# A nanobody against a Desulfovibrionaceae DUF493 protein

The surface this nanobody covers runs from a helix, through a loop, onto neighboring strands of a DUF493 domain-containing protein from Desulfovibrionaceae. All structures and binding effects here are model predictions, not experimental results.

Target sequence: MLTDQALESLRKKLEECHEWPCRYMFKFIVPQEQSHQLCAVLDMMPACERASSSGKYVSITIEEKMSSPDEVVMIYQKASTVPGVLAL

Starting nanobody: DVQLVESGGGLVQAGGSLRVSCAASGRTSSINAVGWFRQAPGKEREFVAAIRWSGDLGYYADSVKGRFTISRDSAKNTVYLQMNSLKPEDTAVYYCAAPDKDRLYSRRDPEDYAYWGQGTQVTVSS

This is the structural model for those sequences.
């Protein structure tokens, strides 16, 4: 559910507020059945996973060194292809 | 405390295969992933591969993708690294390591890993 306008706003904030490369933390909420697909699409291993109380959703935290704002934006774009993913 | 013990290293000809193992014991509830790192003489320790206990998806350094496969046997608390199509450049001491499950970490950064094995030598001759 990331719009082109939201991605452009994020890109500008990243350019203004960070030095590159930097350690960046991604946080996603994803249906439990989609968590494997999310990790595979991103080719990134979660540092932390936490199931919701109902077990329907999983919170996935990933921390990785990122080289540029464009790389971060590309990760969010890849995540958006996974059904039900919400980026935080 | 968690103990990690590597085994299966040895001498192998280029093009050959070798499987190394990492057995975890002790308070294994303190970890939720295992990574493999390697260090060649005169070089820094570098990331090779990692896998979470809760999944079958392996994560690899670009230099080993397609040649190495990481897997786990949760019943034995053991992680395996199958190394195929070995090259002399793969010669190194291979370490298994695990982060503390309660701390954030980057899989590629050895400083983020809390528990380390003693290492096993892999030597690839031409």
């Amino acid at each position: 559910m990331l719009t082109d306008q939201a991605l452009e706003s994020l890109r500008k904030k990243l350019e203004e507020c960070h030095e590159w490369p930097c350690r960046y933390m991604f946080k996603f909420i994803v249906p439990q059945e989609q968590s494997h697909q999310l990790c595979a699409v991103l080719d990134m291993m979660p540092a932390c996973e936490r199931a919701s109380s109902s077990g329907k959703y999983v919170s996935i935290t990933i921390e990785e060194k990122m080289s540029s704002p464009d790389e971060v934006v590309m990760i969010y774009q890849k995540a958006s292809t996974v059904p039900g993913v919400l980026a935080l | 405390d968690v103990q990690l013990v590597e085994s299966g290293g040895g001498l192998v000809q280029a093009g050959g295969s070798l499987r190394v193992s990492c057995a975890a014991s002790g308070r294994t509830s303190s970890i939720n992933a295992v990574g493999w790192f390697r260090q060649a003489p005169g070089k820094e320790r570098e990331f090779v591969a990692a896998i979470r206990w809760s999944g079958d998806l392996g994560y690899y350094a670009d230099s080993v993708k397609g040649r190495f496969t990481i897997s786990r046997d949760s019943a034995k608390n053991t992680v395996y690294l199958q190394m195929n199509s070995l090259k002399p450049e793969d010669t190194a001491v291979y370490y298994c390591a695990a982060p503390d499950k309660d701390r954030l970490y980057s899989r590629r950064d050895p400083e983020d890993y809390a528990y380390w094995g003693q290492g096993t030598q892999v030597t690839v001759s031409s």

Residues are numbered sequentially along each chain, not by an antibody scheme. Each mutant is built on the incumbent, the best design so far, and compared with it.

## CDR2 and the middle of CDR3

Q: In CDR2, L57 rests against C39 and A40 of the target's helix. What follows from L to F at position 57?

A: Predicted binding is reduced. The mutant cannot be placed with confidence; perhaps the ring is too bulky here.

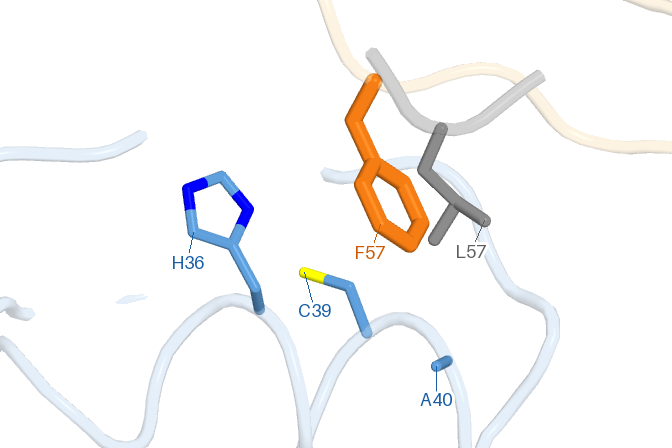
L to F at position 57 near target H36, C39 and A40, with the old side chain gray, the new one orange and target residues blue. Each close-up shows one of several predicted models, with close polar atoms joined by dashes; the description keeps to bonds found in a majority of the models.

Q: S106 in CDR3 hydrogen-bonds to target E64. How does S to L at position 106 fare?

A: It underperforms in silico, with no reliable pose. Leucine is larger and has no hydroxyl, probably a poor match for this charged patch.

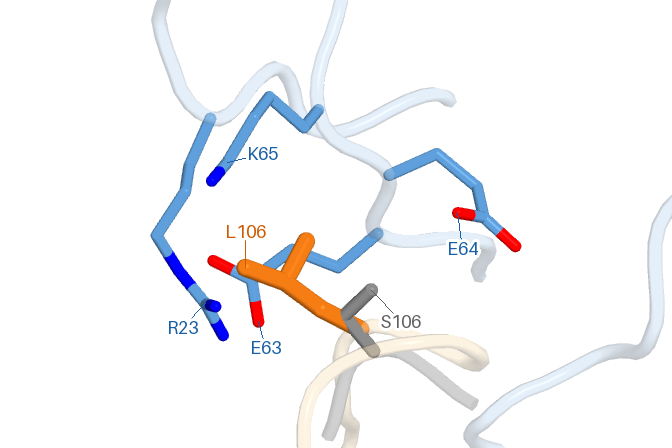
S to L at position 106, overlaid on the earlier design's pose, with target R23, E63, E64 and K65.

Q: Y59 in CDR2 lies against the target's loop residues D43, M44 and M45 and hydrogen-bonds to the M44 backbone. What about Y to Q at position 59?

A: The mutation is predicted to be harmful, and the pose becomes uncertain. Glutamine can hydrogen-bond but presumably cannot replace the ring's broad packing surface.

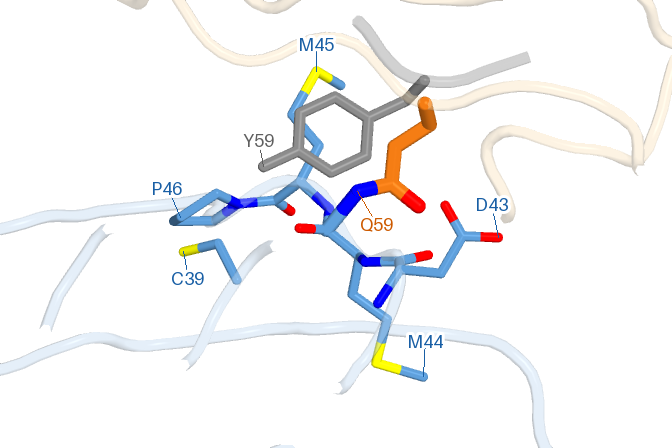
Y to Q at position 59, with target C39 and D43 through P46.

Q: Return to the binder's S106 and its hydrogen bond with target E64. What does S to T at position 106 do?

A: Predicted binding is improved, and this mutant becomes the incumbent. T106 packs against target E63 and E64. Unlike leucine, threonine likely adds surface while staying small and polar.

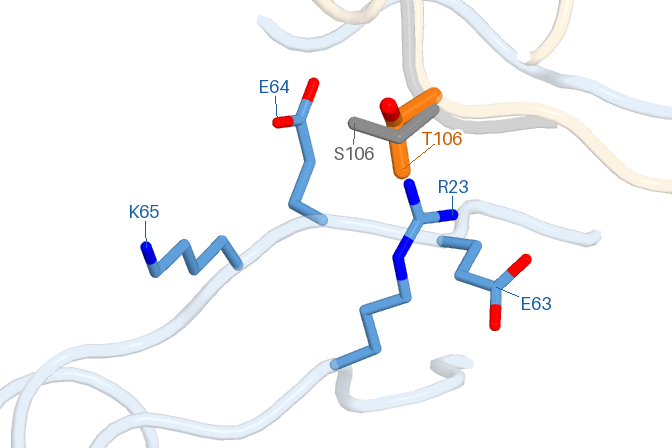
S to T at position 106, with target R23, E63, E64 and K65.

## CDR3 along the strands and loop

Q: D112 in CDR3 forms a salt bridge with target R23. What comes of D to S at position 112?

A: Predicted binding is sharply reduced, and no dependable pose emerges. The negative charge seems important, even though the binder's D109 also pairs with R23.

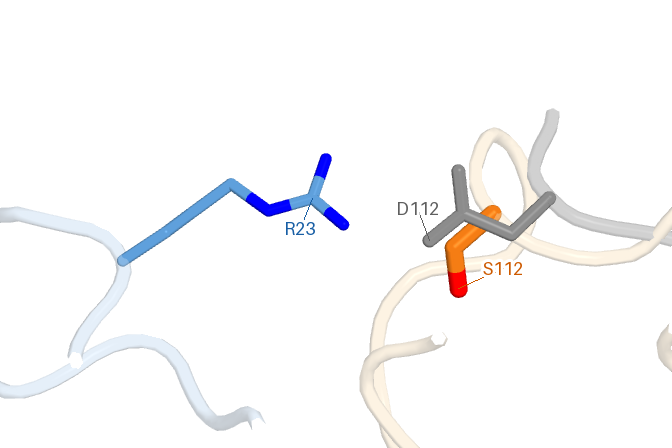
D to S at position 112, with target R23.

Q: On the target, CDR3's R107 hydrogen-bonds to the D43 backbone, touches M45 and forms a salt bridge with E64. How does R to Y at position 107 compare?

A: It strongly outperforms the incumbent in silico and replaces it. Y107 gives up the salt bridge, keeps the backbone bond and covers M44 as well as M45. An aromatic face probably suits these methionines better.

Nearby, binder T106 trades its packing on target E63 for hydrogen bonds to E63 and R23. Binder L104 gains contact with target M25, while binder Y59 loses its backbone bond.

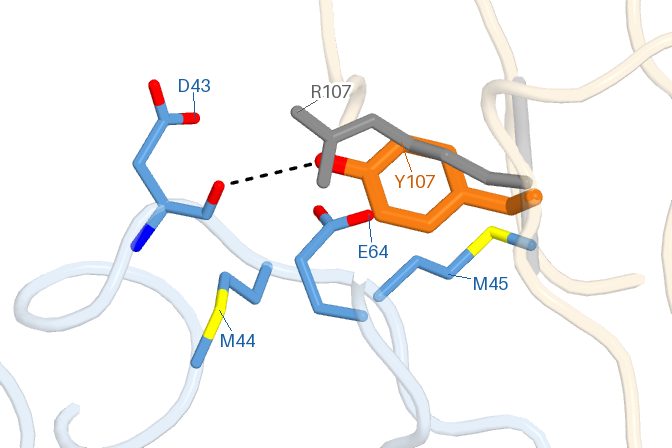
R to Y at position 107, with target D43, M44, M45 and E64.

Q: L104 in CDR3 now sits against target M25 and E63. What is the effect of L to P at position 104?

A: It is predicted to be very harmful. P104 only grazes E63. The binder also loses T106's bond to E63 and D109's salt bridge with target R23, although D112 no longer sits near E63's like charge. Proline may both fall short of M25 and distort CDR3.

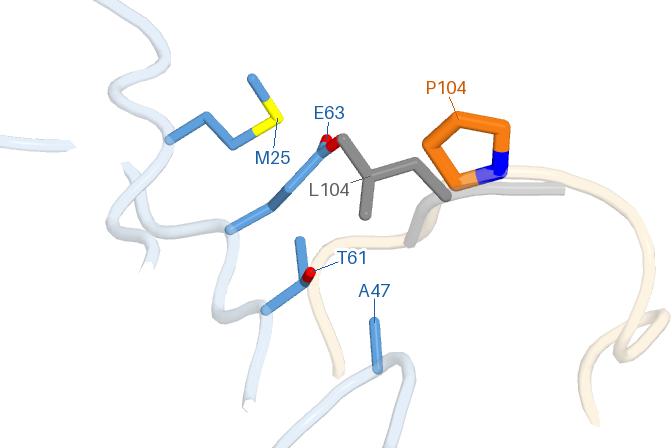
L to P at position 104, with target M25, A47, T61 and E63.

## CDR2 and CDR1 beside the target's loop

Q: A50 in CDR2 touches target M45. What happens with A to V at position 50?

A: The mutant underperforms badly in silico and has no trustworthy pose. Valine's branches plausibly take up room that M45 needs.

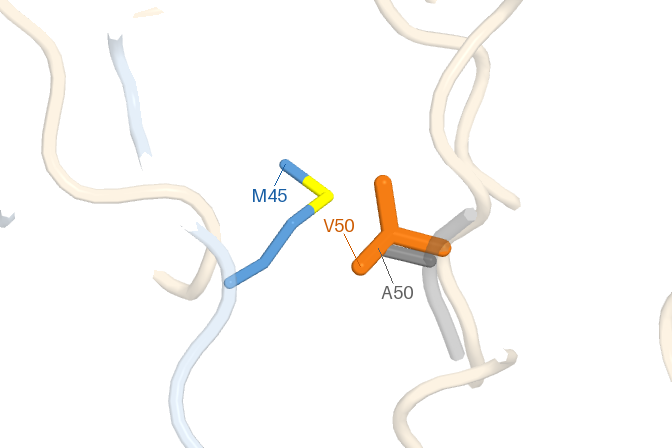
A to V at position 50, with target M45.

Q: R52 in CDR2 packs along target M45, P46 and E49, hydrogen-bonds to the P46 backbone and forms a salt bridge with E49. What about R to S at position 52?

A: Predicted binding is greatly reduced, leaving the pose unresolved. Serine lacks both the reach and the charge, and either could matter.

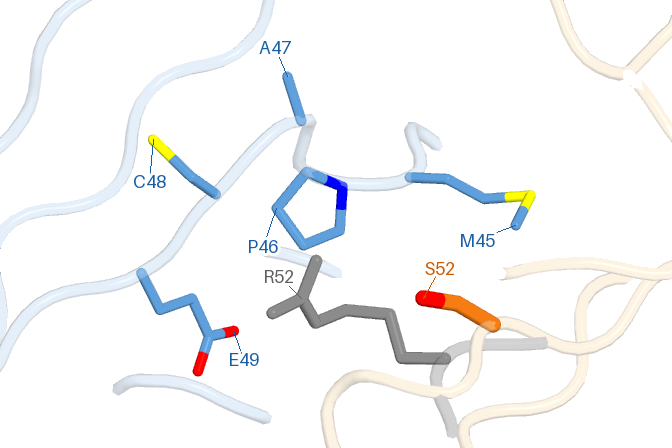
R to S at position 52, with target M45 through E49.

Q: N32 in CDR1 hydrogen-bonds to the backbone of target A47. How does N to Y at position 32 turn out?

A: It is predicted to be harmful. Y32 bonds to the target backbone at P46, A47 and C48 and packs against A47 and C48. Binder L104 also gains contact with target M45 and a backbone bond to A47. However, binder A50 loses M45 and R52 loses P46, so the ring may displace more valuable contacts than it adds.

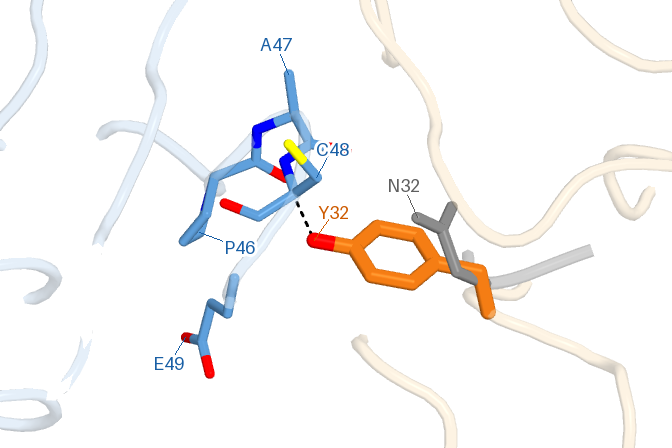
N to Y at position 32, with target P46 through E49.

## Side chains facing the strands, loop and helix

Q: Y105 in CDR3 leans on target A47. What results from Y to L at position 105?

A: Predicted binding is much reduced, with no convincing pose. The modest contact does not explain so large an effect; the ring might also support CDR3's shape.

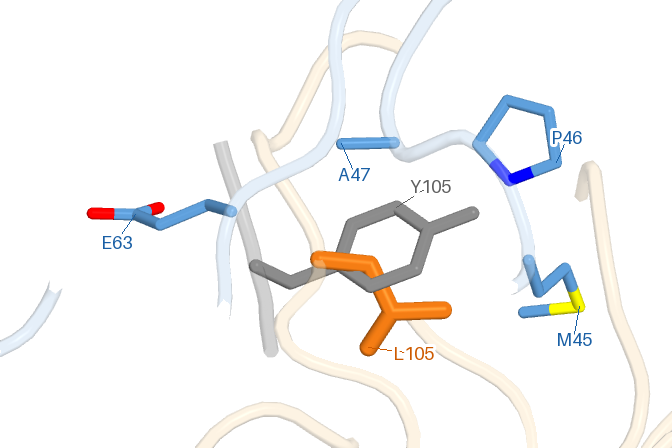
Y to L at position 105, with target M45, P46, A47 and E63.

Q: The binder's Y107 covers target M44 and M45 and bonds to the D43 backbone. What does Y to W at position 107 change?

A: Predicted binding is essentially unchanged, and the incumbent keeps tyrosine. W107 still covers the methionines but hydrogen-bonds to target E64 instead of D43. Aromatic packing seems to matter more than the choice of polar partner.

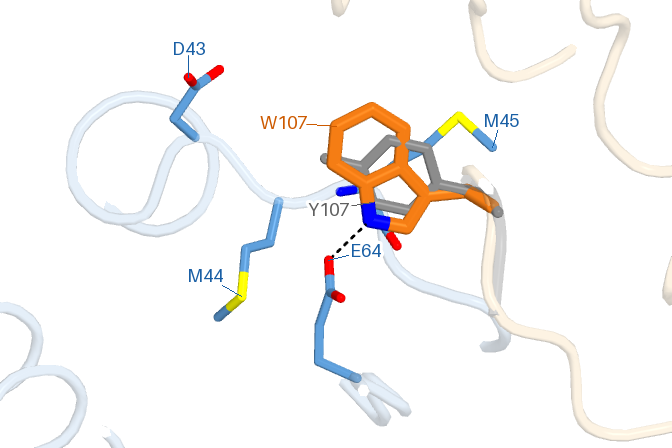
Y to W at position 107, with target D43, M44, M45 and E64.

Q: The binder's L57 now touches H36, C39 and A40 on the target's helix. How does L to I at position 57 perform?

A: It underperforms in silico. I57 reaches only H36. Binder T106 loses its bond to target E63, and binder D109 loses a salt bridge with target K65. Since phenylalanine also fares worse, this spot appears to select for leucine's shape.

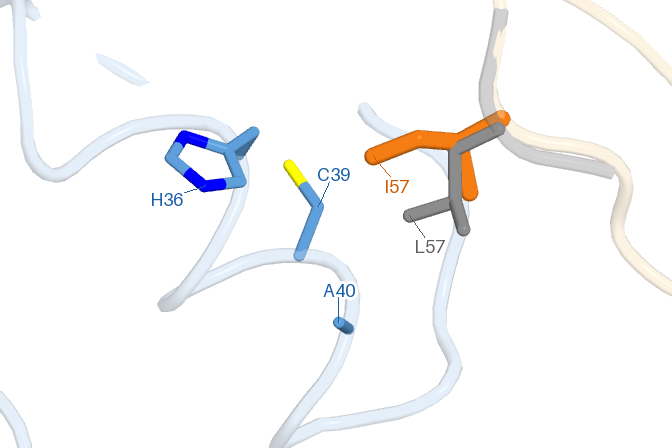
L to I at position 57, with target H36, C39 and A40.

Q: The binder's L104 contacts target M25 and E63. What follows from L to I at position 104?

A: The mutation is predicted to be helpful and is carried forward. I104 keeps those contacts and adds target A47. Branching nearer the backbone likely fills this space better, while retaining the reach that proline lacks.

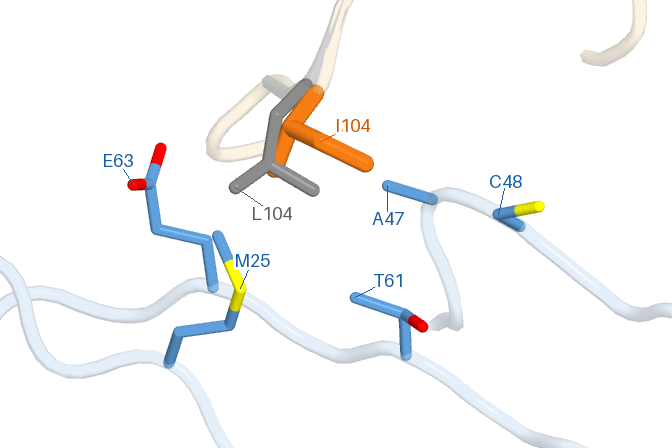
L to I at position 104, with target M25, A47, C48, T61 and E63.

## The flanks of CDR3

Q: The binder's D102 makes no lasting contact with the target. What comes of D to R at position 102?

A: It is predicted to be harmless but no better, so the incumbent stays. R102 makes no lasting contact either, which probably explains why charge reversal is tolerated. Binder I104 picks up target T61.

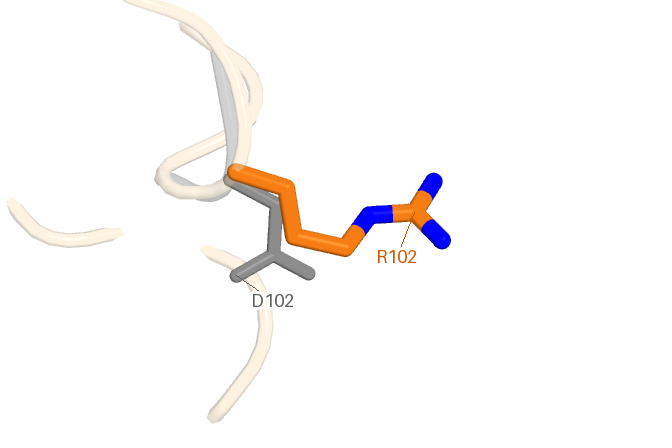
D to R at position 102, with no target residue close enough to draw.

Q: The binder's A114 has no consistent target partner. What about A to P at position 114?

A: Predicted binding is about unchanged, and alanine is retained. P114 likewise has no partner, though binder Y107 now touches target E64. This position apparently accommodates proline's rigidity.

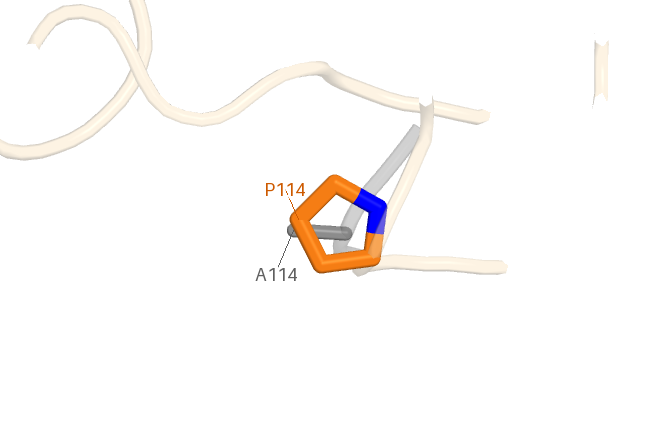
A to P at position 114, with no target residue close enough to draw.

## The whole interface

The best design carries L to I at position 104, S to T at position 106 and R to Y at position 107. It far outperforms the starting nanobody in silico, and its predicted interface is moderately confident.

Final nanobody: DVQLVESGGGLVQAGGSLRVSCAASGRTSSINAVGWFRQAPGKEREFVAAIRWSGDLGYYADSVKGRFTISRDSAKNTVYLQMNSLKPEDTAVYYCAAPDKDRIYTYRDPEDYAYWGQGTQVTVSS

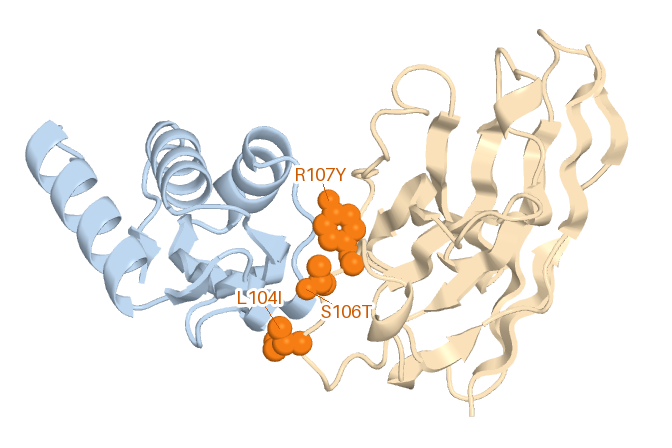
The final complex, with the target pale blue, the binder pale orange and side chains that differ from the start as orange spheres.

Around the target's M44 and M45, the predictions favor binder aromatics: Y59, and tyrosine or tryptophan at 107. They also favor a small A50 beside M45. Elsewhere they prefer leucine at 57 against the helix, isoleucine at 104 between target M25 and A47, and tyrosine at 105.

Among polar contacts, they favor binder R52 opposite target E49, acidic D112 alongside D109 opposite target R23, and a small hydroxyl side chain, preferably threonine, at 106. Binder positions 102 and 114 appear tolerant.

The changes to avoid, by these predictions, are added bulk at binder positions 32, 50 and 57, isoleucine at 57, proline at 104, leucine at 106, and loss of the rings at 59 and 105 or the charges at 52 and 112.